Student: The target is a DUF1491 family protein from Alphaproteobacteria.

Target sequence: MLEPRLKAELLVQALLRHAQAAARAAYVTRRGDAQSGAVLVKHVGPGFRCTVFQTAFADDGARRWLPMTGDLPVAEAEADAFVARQCRYDEDLWVVEIEAPEGWSPEAP

Starting nanobody sequence: QVQLQESGGGLVQAGGSLRLSCAASGRILKIISTGWYRQAPGKERELVATITSGGITNYADSVRGRFTIARDNAKNTVYLQMNSLNPEDTAVYYCNALIDGGPGERTGVYWGQGTQVTVSS

Backbone model:
Amino acid sequence: MLEPRLKAELLVQALLRHAQAAARAAYVTRRGDAQSGAVLVKHVGPGFRCTVFQTAFADDGARRWLPMTGDLPVAEAEADAFVARQCRYDEDLWVVEIEAPEGWSPEAP
Amino acid sequence: QVQLQESGGGLVQAGGSLRLSCAASGRILKIISTGWYRQAPGKERELVATITSGGITNYADSVRGRFTIARDNAKNTVYLQMNSLNPEDTAVYYCNALIDGGPGERTGVYWGQGTQVTVSS
Repeated sequence: MLEPRLKAELLVQALLRHAQAAARAAYVTRRGDAQSGAVLVKHVGPGFRCTVFQTAFADDGARRWLPMTGDLPVAEAEADAFVARQCRYDEDLWVVEIEAPEGWSPEAP
Repeated sequence: QVQLQESGGGLVQAGGSLRLSCAASGRILKIISTGWYRQAPGKERELVATITSGGITNYADSVRGRFTIARDNAKNTVYLQMNSLNPEDTAVYYCNALIDGGPGERTGVYWGQGTQVTVSS
């Protein structure tokens, strides 16, 4: 059974609520299209080392989060440059920033 | 800018009570959810209680029945009534709120600076 895809705004709200429950700082840095916008999550880890994740979908329709900046954290300036490039090409894109410990991902919030 | 301010902490004997307040100020469209957290020395910060804009509450098992969270929408203030305190409740208590900010303010999770609660035996 395929699960229905969440509207982008609801996905963003869920990310923020999970961060709140885990006692983490989080905020929306760019508001996108409430229904169909894609979502980027910038993880800010220790030392301001960052990973940027984007939603993708598996063959069964399950949502996944791919580390678009690679498997290892990058400098915050590099993450911000990646986000800025994505925003230039997608006006509907959401960006959420979450401060969390090393190894965090939105896959297991 | 949005700010959260805790008050009401202090020293109390075991079995006693305290009431903490968390007041929100600034450009706020909606406070979606407010929570109280605590951090004892040498421990990780833990959830104590939450309340949504619709009045739905949730409590940690360790405080259920002793603590009550409530809100005053007119004052943008959330209270934590703490009864039957014991020394294990000693911690810095923090509030946070998930806030839908008005123009010029970001939607996100905002934190207070914390207030110390000390329960003596």

Tutor: All the structures here, and every verdict on whether a change helps or harms binding, are computed rather than measured.

Student: If R106→W were made in the binder's CDR3, would you expect a stronger or weaker binder?

Tutor: Weaker, by prediction. R106 only grazes target Y27, V28 and T29, whereas tryptophan rests against Y27 and T29, and binder Y110 also meets Y27. However, binder N96 loses its hydrogen bond to the target's Q20 backbone, and binder L98 leaves target R17. The new packing may come at the expense of the fit elsewhere.

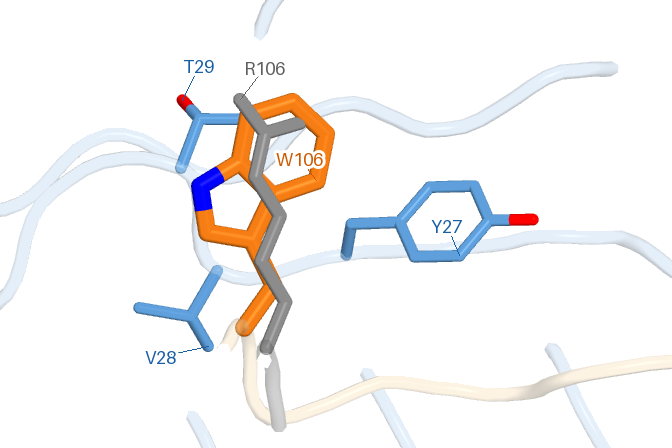
R106→W beside target Y27, V28 and T29, with the old side chain gray, the new one orange and target residues blue. Here and below, any dashes link polar atoms that lie close in one sampled model; the discussion ignores those that don't recur across predictions.

Student: Suppose someone swapped in T107→R, next along CDR3. Would that be an upgrade?

Tutor: No, a large predicted downgrade. T107 lies against target V28, and their backbones share a hydrogen bond. With arginine, the binder cannot be placed reliably. A long, charged side chain may be poorly suited beside that nonpolar valine.

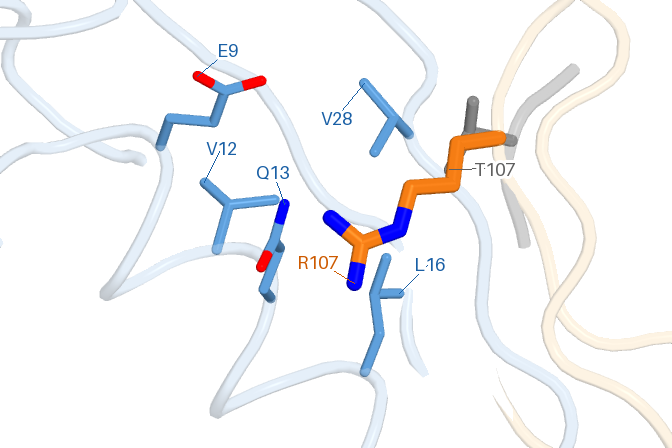
T107→R laid onto the earlier design's pose, with target E9, V12, Q13, L16 and V28.

Student: Were the binder to carry S33→P/L98→F, how would it fare against the incumbent, our best design so far?

Tutor: Likely far worse. In CDR1, S33 hydrogen-bonds through its backbone to target Q20, while L98 in CDR3 contacts target L16 and R17. This candidate yields no trustworthy complex. Proline lacks an amide hydrogen and phenylalanine adds bulk, so either could be responsible.

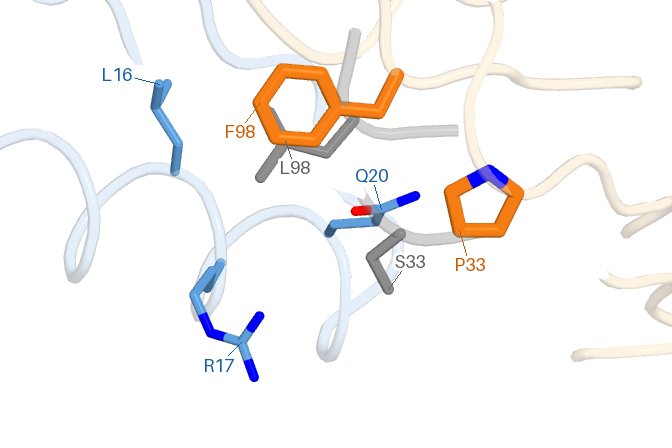
S33→P/L98→F with target L16, R17 and Q20.

Student: True or false: V109→L in CDR3 would favor binding.

Tutor: False; it is predicted to disfavor binding strongly. V109 sits against target Q20 and forms a backbone hydrogen bond with target A26. Leucine leaves the binding arrangement uncertain, perhaps because a longer side chain cannot fit where the two backbones meet.

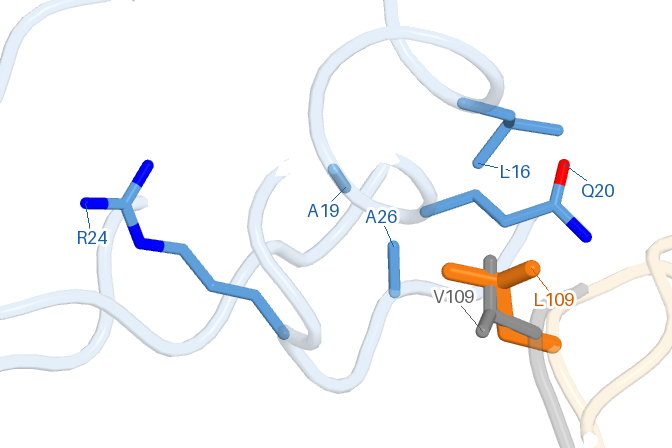
V109→L with target L16, A19, Q20, R24 and A26.

Student: If L98→F were made alone, would you call the result stronger or weaker?

Tutor: Weaker, as modelled. The ring keeps leucine's contacts with target L16 and R17 and adds Q13, while binder V109, Y110 and W111 gain packing too. Yet binder N96 loses its bond to the target's Q20 backbone, suggesting that the bulk shifts the fit. The earlier pair fared worse still, so proline probably did harm of its own.

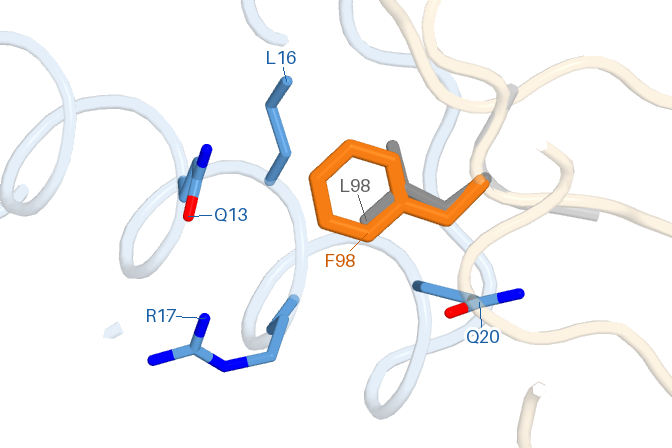
L98→F with target Q13, L16, R17 and Q20.

Student: Suppose CDR1 received G35→E. Would that be an upgrade?

Tutor: No, the prediction is a steep downgrade. G35 just brushes target Q20, and the glutamate candidate has no dependable placement. Glycine may leave room for Q20 that a charged side chain would crowd.

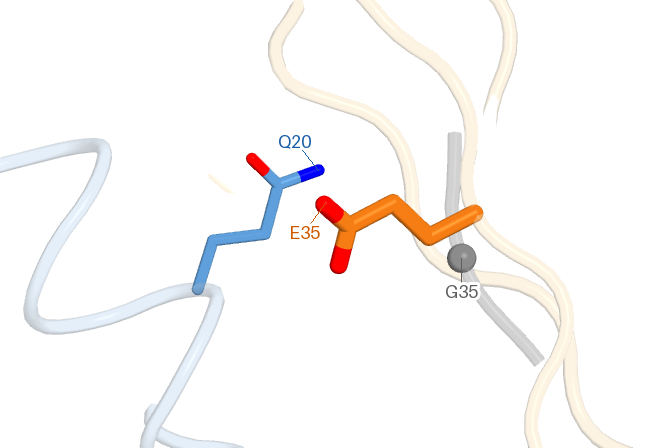
G35→E beside target Q20.

Student: Were the binder to carry K30→R/T107→W, how would it fare?

Tutor: Better, the prediction says, and it replaces the starting design as the incumbent. In CDR1, K30 had no consistent partner, but arginine forms a salt bridge with target E9. Tryptophan keeps threonine's backbone bond and packing with target V28 and spreads across E9, V12, Q13, L16 and W94. Binder I32 also gains contact with target Q13, and binder G102 a backbone bond to target R31, although binder D100 comes near the like charge of target E9. Covering a largely nonpolar patch and pairing charges could both help, but their shares cannot be separated.

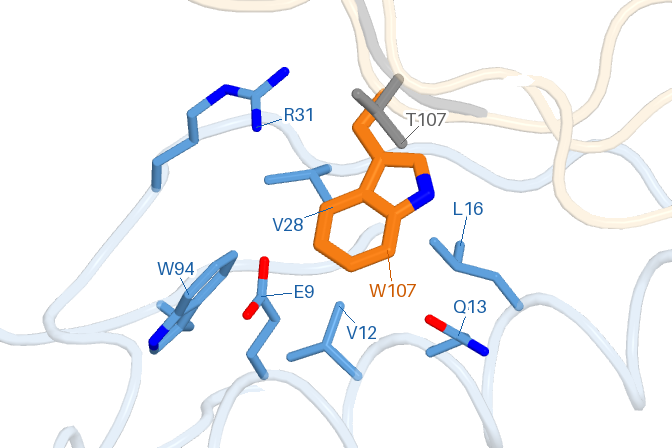
T107→W with target E9, V12, Q13, L16, V28, R31 and W94.

Student: True or false: relative to this incumbent, I32→L in CDR1 would favor binding.

Tutor: False; computed binding falls. Isoleucine touches both Q13 and R17 on the target's helix, while leucine retains only Q13. The side chains are the same size, so the position of the branch seems to matter.

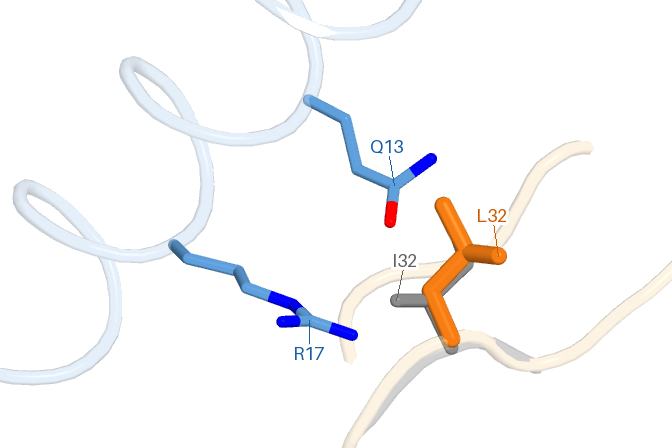
I32→L with target Q13 and R17.

Student: If N96→L were made in CDR3, would the binder be stronger or weaker?

Tutor: Much weaker, by prediction. Asparagine nestles against target Q20 and hydrogen-bonds to both its backbone and its side chain. Leucine can bond to Q20 only through its own backbone. It touches target A23, and binder W111 reaches target R24, but this packing apparently cannot replace the polar amide.

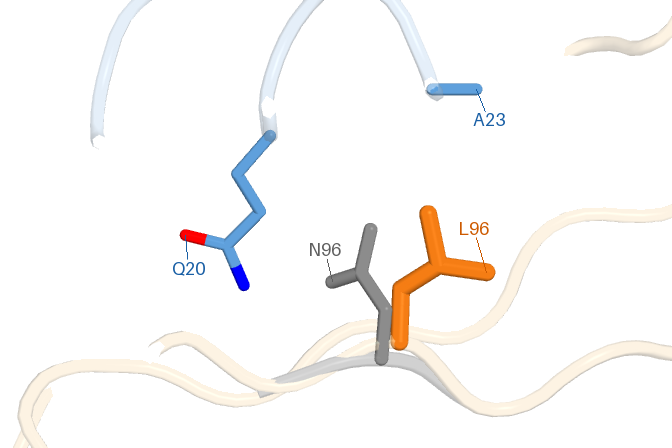
N96→L with target Q20 and A23.

Student: Suppose someone swapped in R30→H/L98→I. An upgrade?

Tutor: No, a predicted downgrade. Histidine gives up the salt bridge to target E9 and finds no lasting partner. Isoleucine keeps target L16 and R17 and adds Q20, but binder N96 loses its bond to that residue's backbone. Binder G102 and E105 also lose backbone bonds to target R31. Either substitution, or both, could explain the decline.

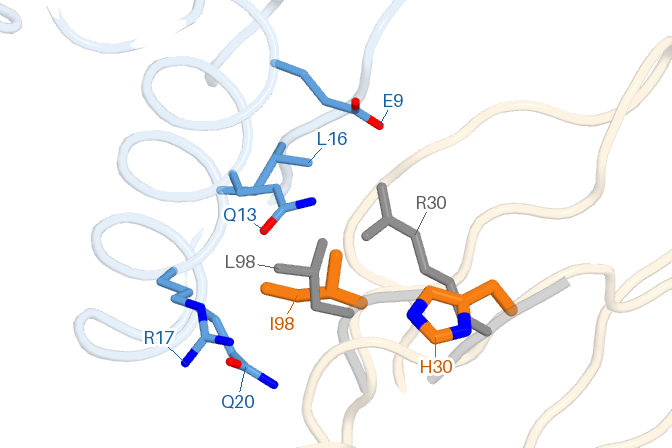
R30→H/L98→I with target E9, Q13, L16, R17 and Q20.

Student: Were CDR3 to carry P103→D, how would it compare with the incumbent?

Tutor: Likely better, and this candidate is carried forward. Neither proline nor aspartate holds a steady contact with the target, and the backbone bonds from binder G102 and E105 to target R31 disappear. The contacts do not explain the gain; altered loop flexibility or charge is only a guess.

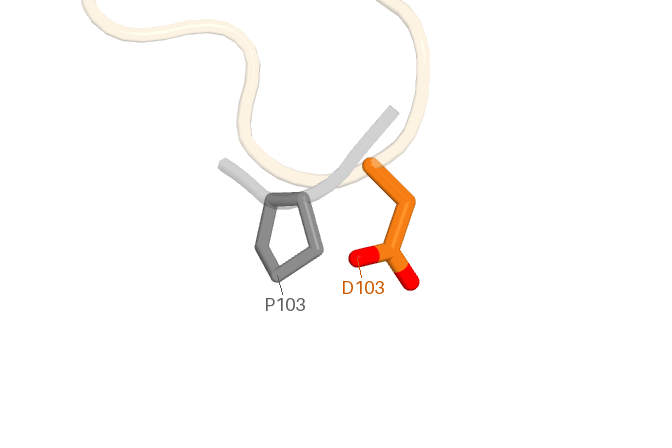
P103→D, with no target residue close enough to be drawn.

Student: True or false: W107→Y would favor binding.

Tutor: True, in the prediction, making this the new incumbent. Tyrosine preserves the backbone bond to target V28 and the packing against L16, V28 and W94. It drops target E9, V12 and Q13 and picks up R31. The smaller ring, with its polar hydroxyl, may better suit a nonpolar patch bordered by arginine.

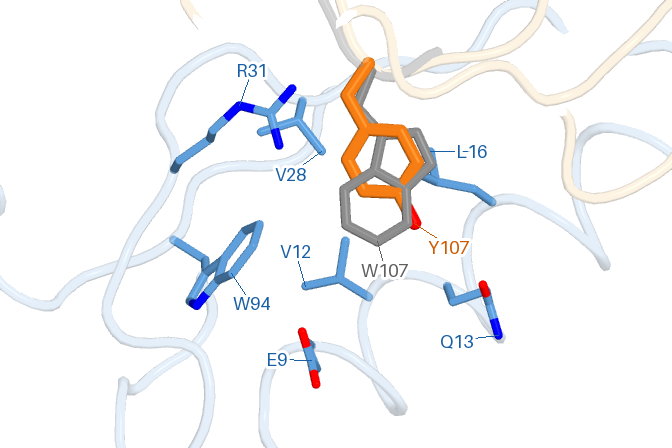
W107→Y with target E9, V12, Q13, L16, V28, R31 and W94.

Student: If Y107→V were made, would you call the result stronger or weaker?

Tutor: Far weaker, as computed. Valine still touches target V28 and bonds to its backbone, but no longer reaches L16, R31 or W94. Binder I32 also loses target R17, though binder S33 gains a hydrogen bond to target Q20. Being nonpolar seems insufficient here without the reach of an aromatic ring.

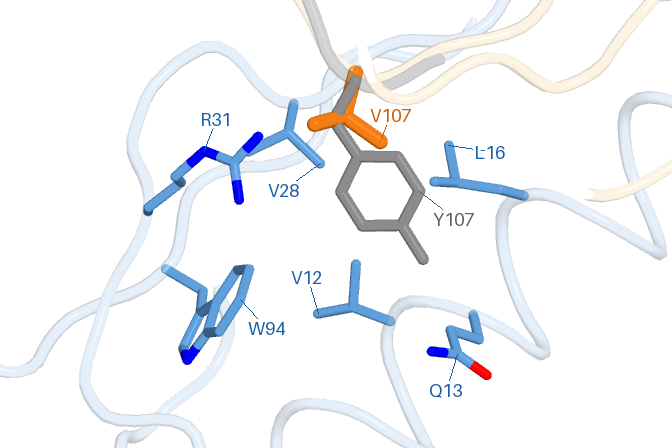
Y107→V with target V12, Q13, L16, V28, R31 and W94.

Student: Suppose someone introduced T34→G/D100→I. Would that upgrade binding?

Tutor: No, a major downgrade is expected. T34 in CDR1 has only glancing contact with target Q20, while D100 in CDR3 forms a salt bridge with target R31 in the incumbent. No convincing complex emerges for the candidate. Isoleucine cannot pair with that charge, and glycine may loosen the binder's backbone, but the blame cannot be assigned to either alone.

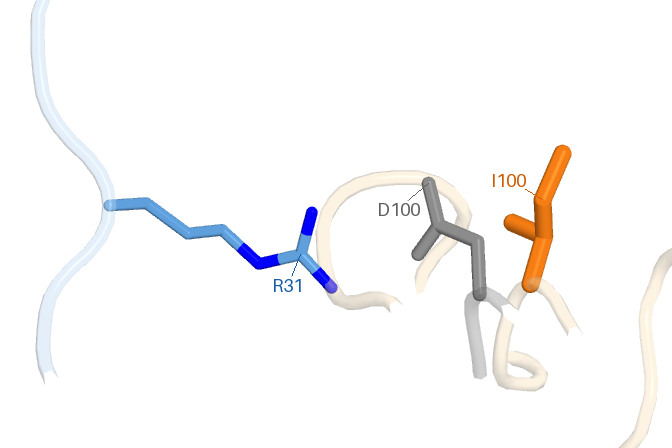
D100→I laid onto the earlier design's pose, with target R31.

Student: Were the binder to carry V109→A, how would it fare?

Tutor: Likely much worse than the incumbent. Alanine keeps the backbone bond to target A26 but loses valine's packing against Q20, and binder N96 loses its bond to the Q20 backbone. New contacts from binder S33 to target R17 and Q20, and from binder Y37 to Q20, apparently do not compensate. Since leucine also fared badly, the space seems sized for valine.

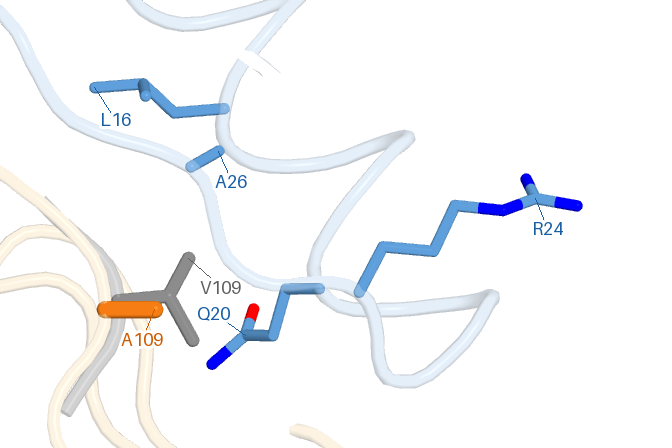
V109→A with target L16, Q20, R24 and A26.

Student: True or false: L98→K would favor binding.

Tutor: False; predicted binding drops sharply. Leucine lies against target L16 and R17, whereas the lysine candidate's position is too uncertain to read contacts from. A positive charge would plausibly be unwelcome between a nonpolar leucine and a positive arginine.

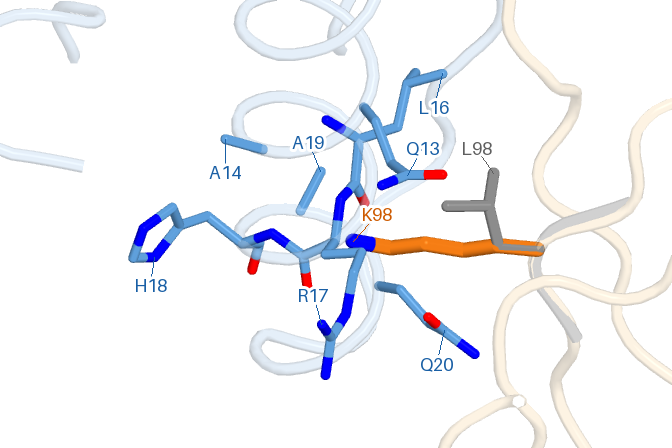
L98→K laid onto the earlier design's pose, with target residues including Q13, L16, R17 and Q20.

Student: Which design comes out best overall?

Tutor: The one carrying K30→R/P103→D/T107→Y. It is predicted to bind far better than the starting nanobody, and its interface is modelled with confidence.

Final sequence: QVQLQESGGGLVQAGGSLRLSCAASGRILRIISTGWYRQAPGKERELVATITSGGITNYADSVRGRFTIARDNAKNTVYLQMNSLNPEDTAVYYCNALIDGGDGERYGVYWGQGTQVTVSS

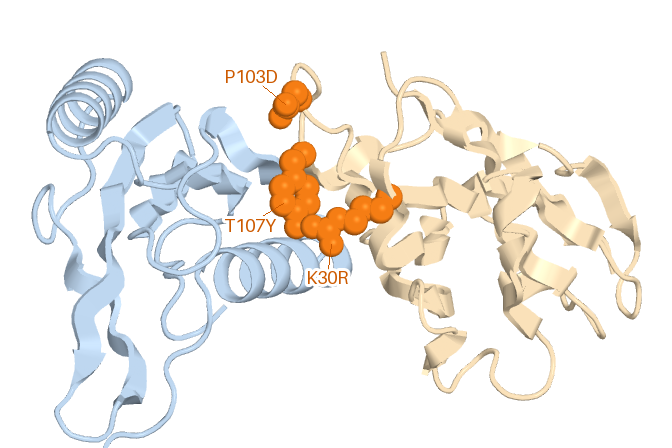
The whole final complex, with the target pale blue, the binder pale orange and the side chains that differ from the start as orange spheres.

Student: What does this target want from a binder?

Tutor: The predictions favor a CDR3 that pairs with the target's strand, through backbone bonds from binder positions 107 and 109 to target V28 and A26. Position 107 does best with an aromatic ring, especially tyrosine, covering target L16, V28, R31 and W94. Position 109 prefers valine to either leucine or alanine.

Along the target's helix, they favor binder I32 and L98 for nonpolar packing and binder N96 for hydrogen bonds to target Q20. Binder S33 and framework Y37 also bond to Q20, while Y37 and W111 cover target A23. Binder R30 and D103 are worth keeping, as is D100 opposite target R31, though the evidence is thinner: positions 30 and 100 never change alone, the bridge from R30 to target E9 is not among the final contacts, and the benefit of D103 is unexplained.

In the binder, they disfavor positive charge at 98 or 107, bulky rings at 98 or 106, glutamate at 35, and leucine at 32 or 96. Extra packing repeatedly fails to pay when it comes with a lost hydrogen bond to target Q20.